Engineer: The target is S-ribosylhomocysteine lyase from Prevotellaceae, possibly one domain of it: MEKIESFKVNHLDLHRGVYVSRFDDYGGHKVTTIDIRVCRPYEDATMPAPAIHTIEHLGATFLRQMSSLDKNIIYFGPMGCQTGFYLVLSGAFTSHEVLPAIKEMFKYIANFEGALPGGTEQECGNCYFHDLRRARKIAHNFFNEILINPGIRNLNYPK

The starting design is a 64-residue minibinder: SRRERLVRLFEESRRTGHLAMLYDEEDDLLFMYNSQAGRLMYFDFDTRELFFIPDTSFLEEAAS

Predicted structure:
């Protein structure tokens, strides 16, 4: 995309999905930024911060340890608007190329039953906030409603 | 200087609410600021590791 500003992207029509937000070339390094849009910006409730934190942790673990993208991960983290995540990759990628890893990531999160870092945070409210139950529900819904069979609007920004 | 460029990175992310990026060609590093996390970080293209810069107070003071 040649020029993207928030007012050029029709956020009222922006759906849930996996999008290439921008592509950069830094001194020969190709860098792709992926918009993982879990919630519609104006239609859906935002994700609670503890659930975002849990998804960030589990997603980063999956991407680095269990995905085909492990050698390409620059950064994975939440958006300020609490509707999605950034995934920054070393290399040139399309939405279709990254989709399989994103599908498996949310499937992994949806089915996660292990311990989280700071395994007592559910008992200690000021240590390290997680909400695994909410994170699993969010991941389950996103996987089943969007990622398992995305349409064109779920992989391409609206015009 | 790097410090001045990092202040601009900080300001951009806070103004837009988006992840901001700055490539340092001299050291081959990609600096990123995530305004939600309040974290400054950089990726080293040689080692392929991400590092966090824990104290960003100098950027907050310079940007005020």
């Amino acid at each position: 995309m040649e020029k993207i500003e928030s007012f050029k992207v029709n956020h009222l029509d922006l759906h849930r999905g996996v999008y290439v937000s921008r592509f950069d070339d830094y001194g020969g390094h190709k860098v792709t930024t992926i918009d993982i849009r879990v919630c519609r910006p104006y239609e859906d409730a935002t994700m609670p911060a503890p659930a975002i934190h849990t998804i960030e942790h589990l997603g980063a673990t999956f991407l680095r340890q269990m995905s085909s993208l492990d050698k390409n991960i620059i950064y994975f983290g939440p958006m300020g608007c609490q509707t999605g995540f950034y995934l920054v990759l070393s290399g040139a990628f399309t939405s279709h190329e990254v989709l399989p890893a994103i599908k498996e990531m949310f499937k992994y999160i949806a089915n996660f039953e292990g311990a989280l870092p700071g395994g007592t945070e559910q008992e200690c409210g000021n240590c390290y906030f997680h909400d695994l139950r909410r994170a699993r529900k969010i991941a389950h819904n996103f996987f089943n409603e969007i990622l398992i069979n995305p349409g064109i609007r779920n992989l391409n920004y609206p015009k | 200087s790097r410090r001045e460029r990092l202040v601009r990175l900080f300001e951009e992310s806070r103004r837009t609410g988006h992840l901001a990026m700055l490539y340092d060609e001299e050291d081959d590093l990609l600096f990123m600021y995530n305004s939600q996390a309040g974290r400054l970080m950089y990726f080293d293209f040689d080692t392929r590791e991400l590092f966090f810069i824990p104290d960003t107070s100098f950027l907050e003071e310079a940007a005020s």

Where does it sit?

Analyst: Mainly against target strands carrying Tyr26, His29, Val31, Thr33, Ile74, Tyr75, Tyr86 and Val88, and reaching the loop at Gly80. All structures and binding effects here are predictions from modelled interfaces, not measurements. Each step edits the parent sequence, meaning the best binder so far.

Engineer: Claim: the F43M, R48H variant and the parent sequence bind about equally. True or false?

Analyst: False; predicted binding is far worse. Binder strand residue Phe43 normally rests on target Ile74, while Arg48 hydrogen-bonds to target Ser90 and the Lys71 backbone. Histidine may lack the reach, but the variant has no reliable placement to inspect.

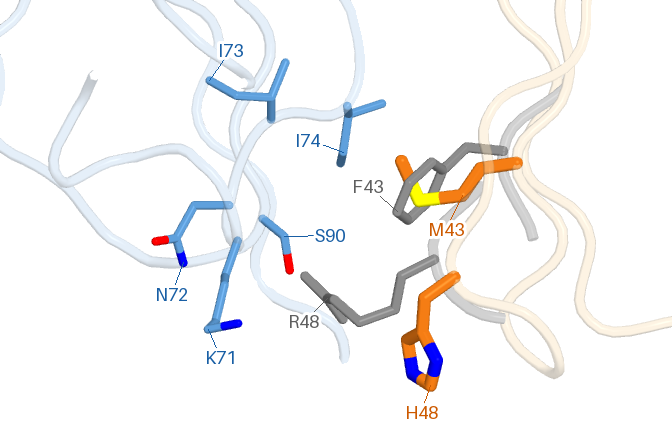
F43M and R48H overlaid on the parent pose near target Lys71, Ile74 and Ser90, with old side chains gray, new ones orange and target residues blue. Throughout, dashed lines are the polar contacts of just the one model drawn; only those that persist from model to model count as bonds in the text.

Engineer: What happens to affinity with M21E and F43L?

Analyst: Predicted affinity falls sharply. Binder Met21 lies against target Tyr26, Thr33 and Val88. Glutamate hydrogen-bonds to Tyr26 but brings negative charge near target Asp24, probably an unfavorable trade. Binder Leu43 still meets target Ile74.

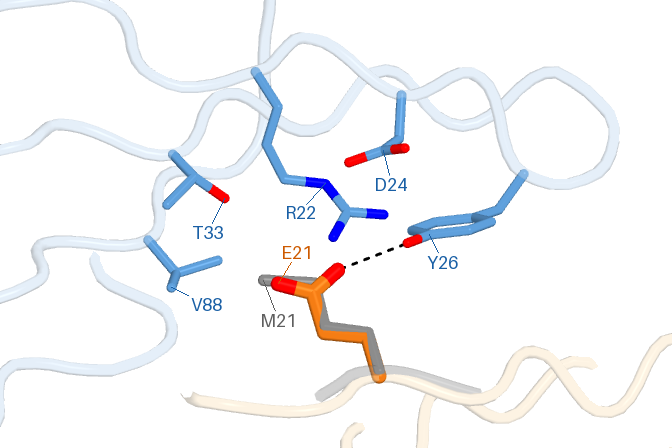
M21E among target Asp24, Tyr26, Thr33 and Val88.

Engineer: Would I regret ordering D28Y, F43I and F45Y?

Analyst: Probably; modelled binding is much worse, with no dependable pose. The edits disturb binder Asp28's hydrogen bond to target His29, Phe43's contact with target Ile74, and loop residue Phe45's fit against target His29 and Val31.

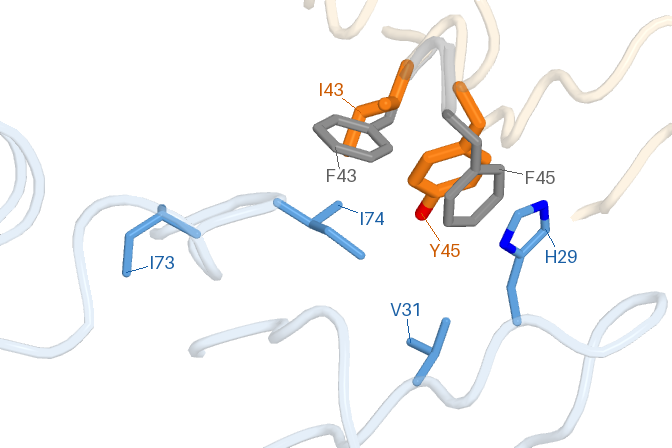
F43I and F45Y overlaid on the parent pose beside target His29, Val31 and Ile74.

Engineer: Claim: L30T, Q36W and F45S leave binding about equal.

Analyst: False; it is predicted to be far weaker, and the docking is uncertain. Binder Leu30 and Phe45 cover target Tyr26, His29 and Val31, which smaller polar residues plausibly do poorly. Tryptophan also adds bulk where binder Gln36 meets target Gly80.

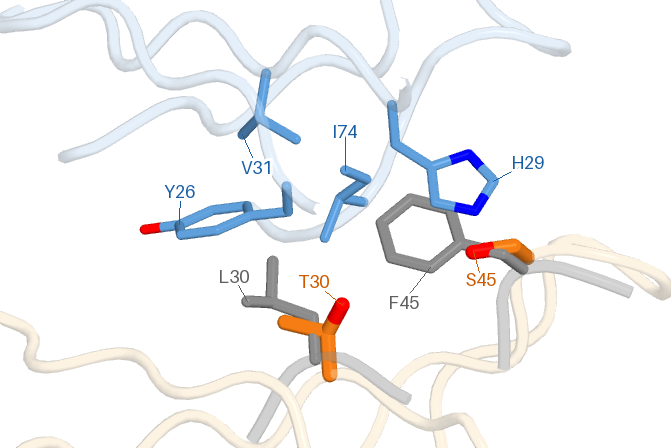
L30T and F45S overlaid on the parent pose near target Tyr26, His29 and Val31.

Engineer: What do L30I, F43L and L50F do to affinity?

Analyst: Computed affinity drops steeply, without a credible pose. These binder strand positions face target Tyr26 and Val31, Ile74, and Tyr75 respectively. All stay hydrophobic, so shape may matter too.

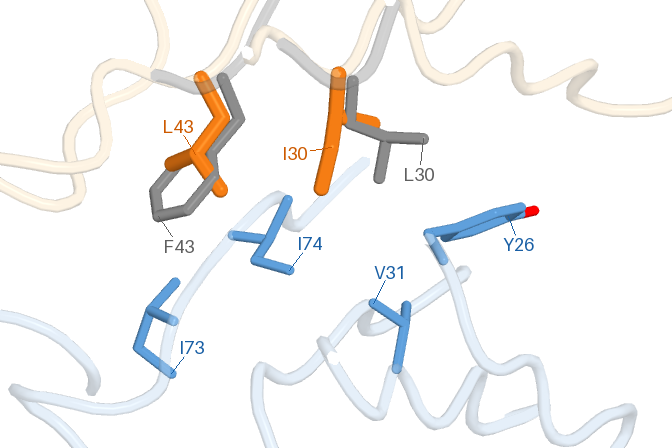
L30I and F43L overlaid on the parent pose near target Tyr26, Val31 and Ile74.

Engineer: Would I regret Q36Y with F43Y?

Analyst: No, predicted binding improves. Where binder Gln36 touches only target Gly80, tyrosine's broad ring spans Pro78, Met79, Gly80 and Gln82. Binder Tyr43 keeps target Ile74, though Arg48 loses its bond to target Ser90. Wider loop coverage may help, but neither edit is isolated. Both enter the parent sequence.

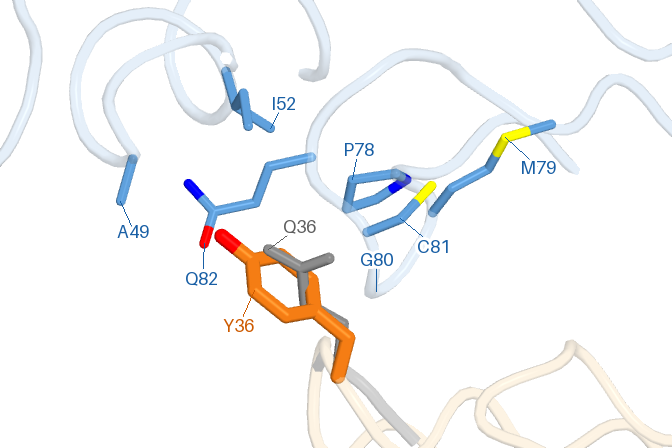
Q36Y beside target Pro78, Met79, Gly80 and Gln82.

Engineer: True or false: F10R with D28N binds about as well as the parent sequence?

Analyst: True, as modelled. Binder helix position 10 makes no lasting target contact either way. Asn28 packs less against target His29 but keeps the hydrogen bond, suggesting the charge is dispensable. Neither edit is kept.

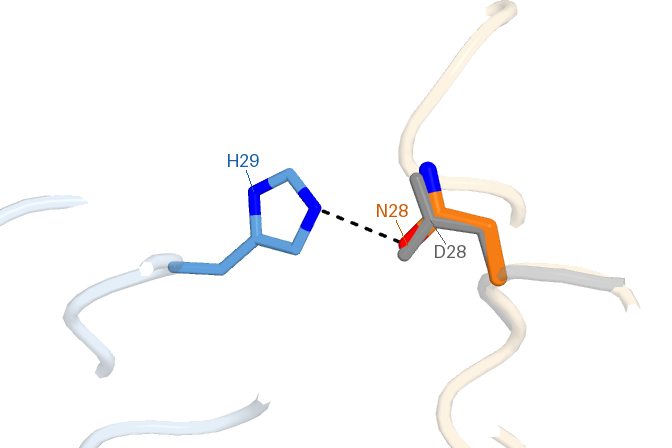
D28N beside target His29.

Engineer: How does affinity respond to L19Y, L30F and N34V?

Analyst: Predicted affinity falls a long way, and the binder shifts. Its Tyr19 still touches target Tyr86 but loses leucine's backbone hydrogen bond there and its contact with Tyr75. Binder Val34 cannot reproduce asparagine's hydrogen bonds to target Tyr75 and the Pro78 backbone. Binder Phe30 reaches target Ile74, while Met32 loses it.

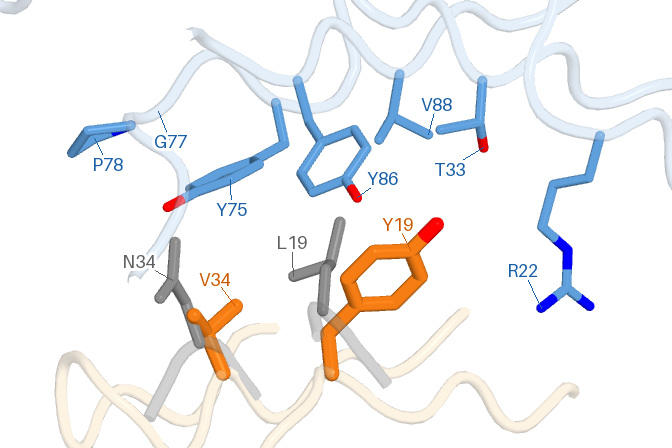
L19Y and N34V near target Tyr75, Pro78 and Tyr86.

Engineer: Are L19M and F45H an order I'd regret?

Analyst: Probably; computed binding gets worse. Binder Met19 preserves leucine's contacts with target Tyr75 and Tyr86. His45 keeps target His29 but loses Val31, which may prefer a less polar ring.

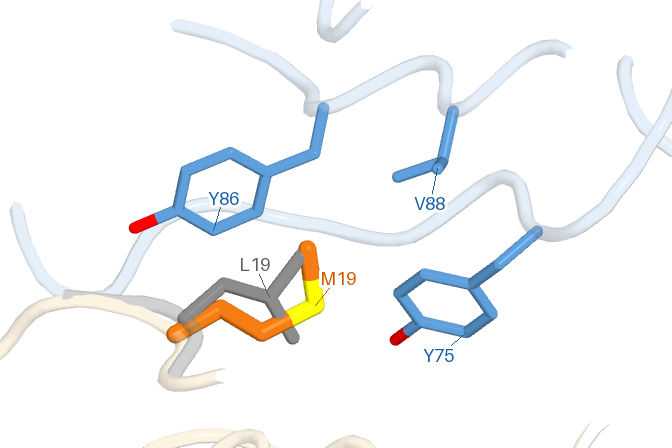
L19M near target Tyr75, Tyr86 and Val88.

Engineer: Claim: M32N, Y36R and R48K make little difference to binding.

Analyst: False; the prediction is far worse, with no trustworthy pose. Binder strand residue Met32 covers target Ile74 and Tyr75, a hydrophobic patch probably ill suited to asparagine. The binder also gives up Tyr36's ring on the target loop, while Arg48 only grazes target Lys71 beforehand.

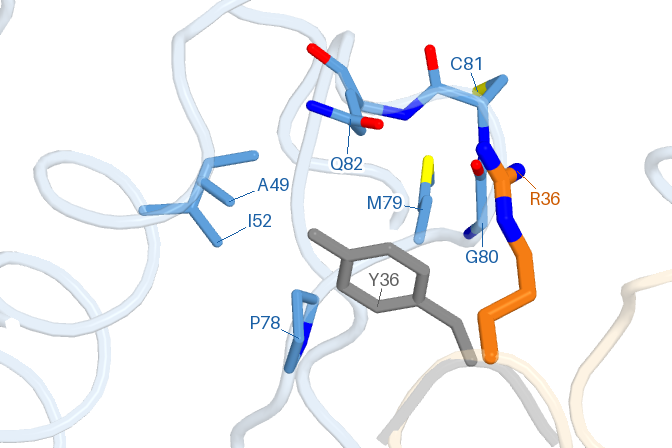
Y36R overlaid on the parent pose beside target Pro78, Met79, Gly80 and Gln82.

Engineer: What happens to affinity with Y23F, M41F and Y43F?

Analyst: It is predicted to fall. All keep their target partners: Tyr26, Gly27 and His29 for binder Phe23, Tyr75 for Phe41, and Ile74 for Phe43. Elsewhere, binder Met21 loses target Tyr26 and Val88, and Leu50 loses Tyr75, so the cost may be indirect.

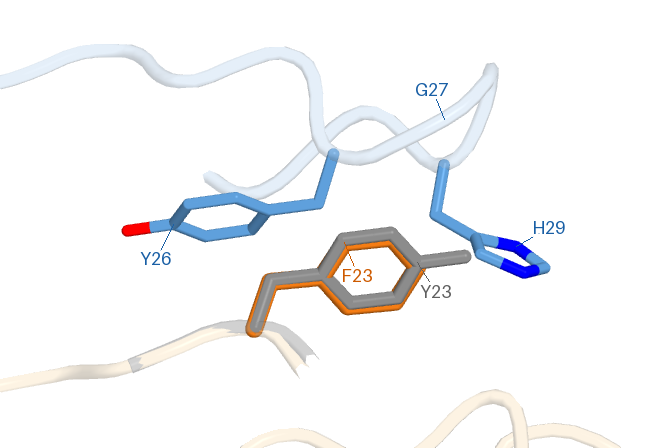
Y23F beside target Tyr26, Gly27 and His29.

Engineer: Would I regret D28Y with N34Y?

Analyst: Probably; expected binding is much weaker. Binder Tyr28 loses the hydrogen bond to target His29. Tyr34 exchanges bonds to target Tyr75 and Pro78 for one to the Gly80 backbone, plus packing on Met79 and Tyr86. Binder Leu19's backbone bond also goes, perhaps through crowding.

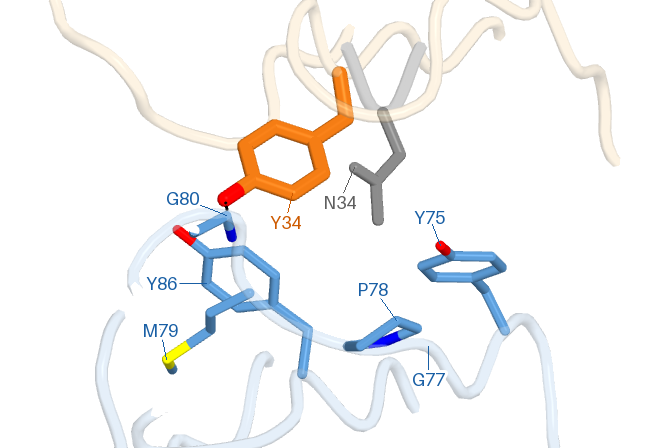
N34Y among target Tyr75, Pro78, Met79, Gly80 and Tyr86.

Engineer: Claim: F10Y, A37T and F58W bind about the same as the parent sequence.

Analyst: False; the variant is predicted to bind better. Binder loop residue Ala37 only brushes target Tyr75 and Pro78, whereas the larger threonine settles against Pro78. The helix edits at 10 and 58 make no steady target contact, and binder Met21 and Leu50 lose target Tyr26 and Tyr75 respectively, so contacts explain this only partly. All three edits carry forward.

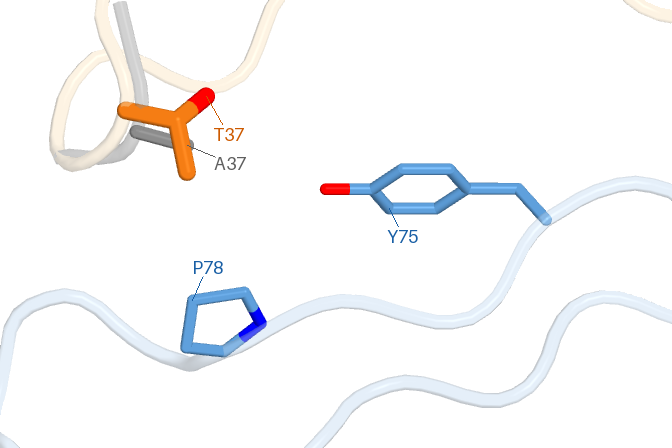
A37T beside target Tyr75 and Pro78.

Engineer: Where does affinity go with Y23F, L30R and R48E?

Analyst: Far down in the prediction, with no convincing placement. Binder Arg30 would put charge where leucine lies against target Tyr26. Binder position 23 also loses its hydroxyl, and 48 reverses charge near target Lys71, so the cause is unresolved.

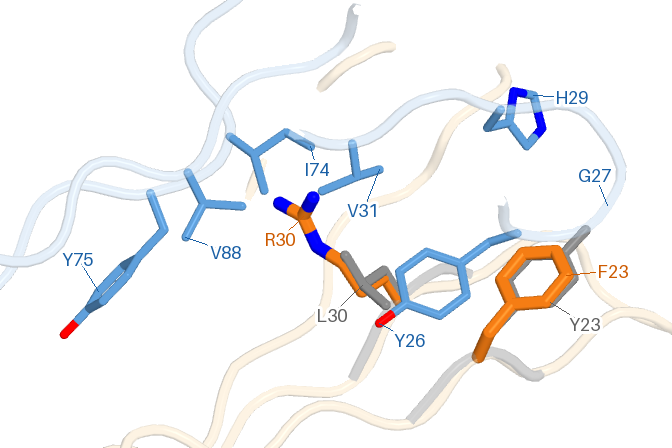
Y23F and L30R overlaid on the parent pose near target Tyr26, His29 and Val31.

Engineer: Would I regret H18N, M32Y and T37I?

Analyst: Probably; modelled binding is far worse despite new hydrogen bonds from binder Asn18 to target Tyr86 and from Tyr32 to the target Ile74 backbone. Binder Ile37 keeps target Pro78. However, binder Leu19 loses its backbone bond and Met21 leaves target Thr33, suggesting the new side chains unsettle their neighbors.

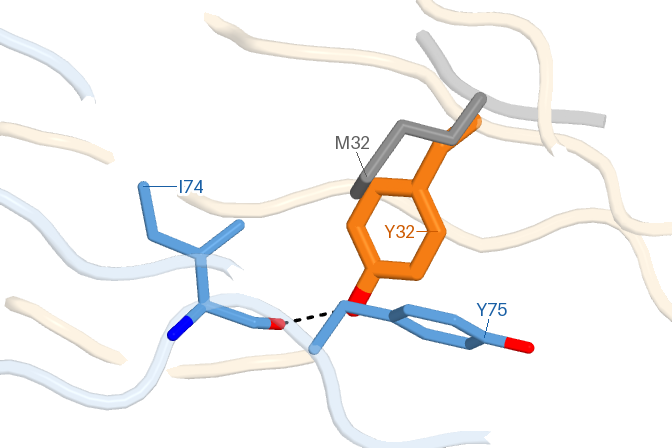
M32Y beside target Ile74 and Tyr75.

Engineer: True or false: M41Q with Y43F leaves binding about equal?

Analyst: True, by prediction. Binder Gln41 still meets target Tyr75 and Phe43 meets Ile74, so the hydroxyl looks optional. Binder Arg39 gains a salt bridge to target Glu56 and Arg48 regains its hydrogen bonds, while Met21 and Tyr36 lose some packing. The parent sequence stays.

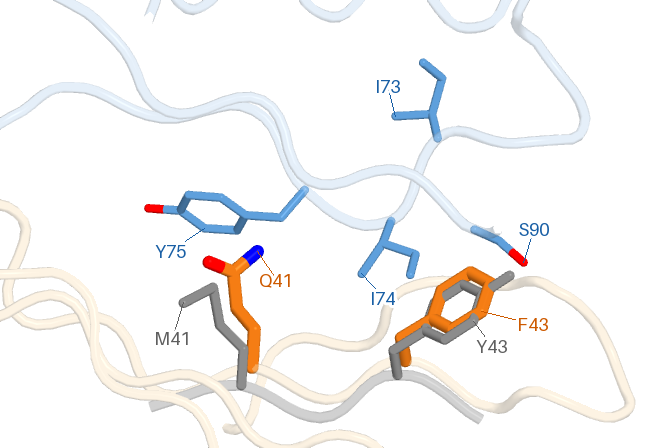
M41Q and Y43F near target Ile74, Tyr75 and Ser90.

Engineer: What happens to affinity with N34D and Y36E?

Analyst: Predicted affinity holds steady. Binder Asp34 loses asparagine's hydrogen bonds, and Glu36 only skims target Gly80. Gains elsewhere may compensate: binder Met21 meets target Tyr26, Leu30 meets Val31, and Arg39 pairs with Glu56. Neither edit is adopted.

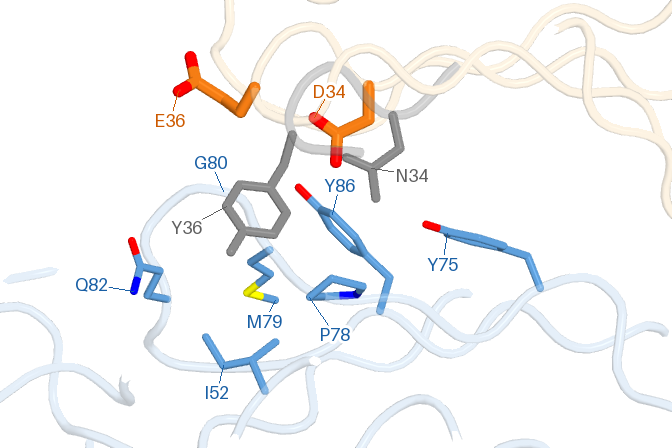
N34D and Y36E near target Tyr75, Pro78, Gly80 and Tyr86.

Engineer: Would I regret T37S, M41F and R48G?

Analyst: Probably; computed binding worsens. Binder Ser37 loses target Pro78, and Gly48 loses a faint contact with Lys71. Binder Phe41 keeps target Tyr75, but Met21 leaves Val88, as in the other M41F variant.

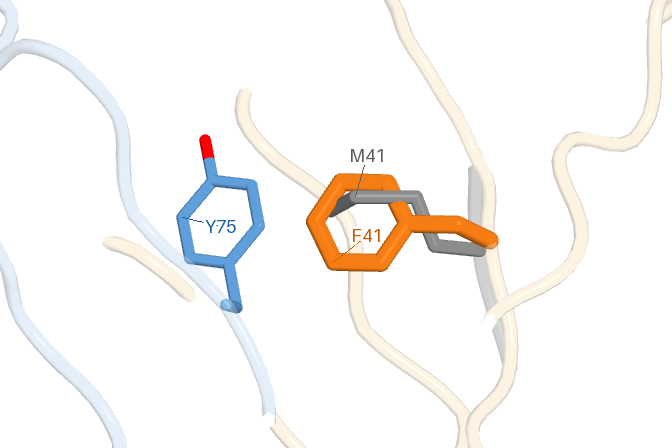
M41F beside target Tyr75.

Engineer: Which design comes out best?

Analyst: The one with F10Y, Q36Y, A37T, F43Y and F58W, confidently modelled and predicted to bind far better than the start: SRRERLVRLYEESRRTGHLAMLYDEEDDLLFMYNSYTGRLMYYDFDTRELFFIPDTSWLEEAAS

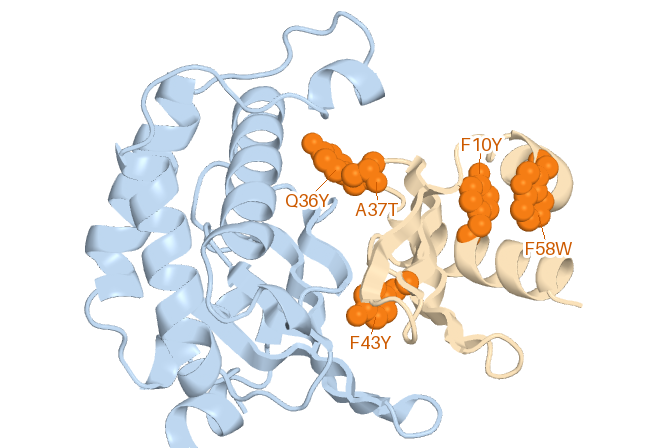
The final complex, target pale blue and binder pale orange, with side chains changed from the start as orange spheres.

Engineer: What does this target want from a binder?

Analyst: The predictions favor well-fitted hydrophobic side chains across its strands: binder Leu19 on target Tyr75 and Tyr86, with a backbone bond to the latter, Met21 on Thr33 and Val88, Leu30 on Tyr26, and Met32 on Ile74 and Tyr75. They favor aromatic rings too: binder Tyr23 by target Tyr26, Phe45 on His29 and Val31, and tyrosine or phenylalanine at 43 on Ile74.

Binder position 28 suits a small hydrogen-bonding partner for target His29, and 41 a flexible chain against Tyr75. Binder Asn34, Tyr36 and Thr37 engage the target's Pro78 loop, though acidic residues at 34 and 36 are tolerated together.

The predictions argue against negative charge near target Asp24, polar replacements at binder positions 30, 32 and 45, and added rings at 19, 28, 30, 32, 34 or 41. Because edits come in groups, these preferences remain inferences.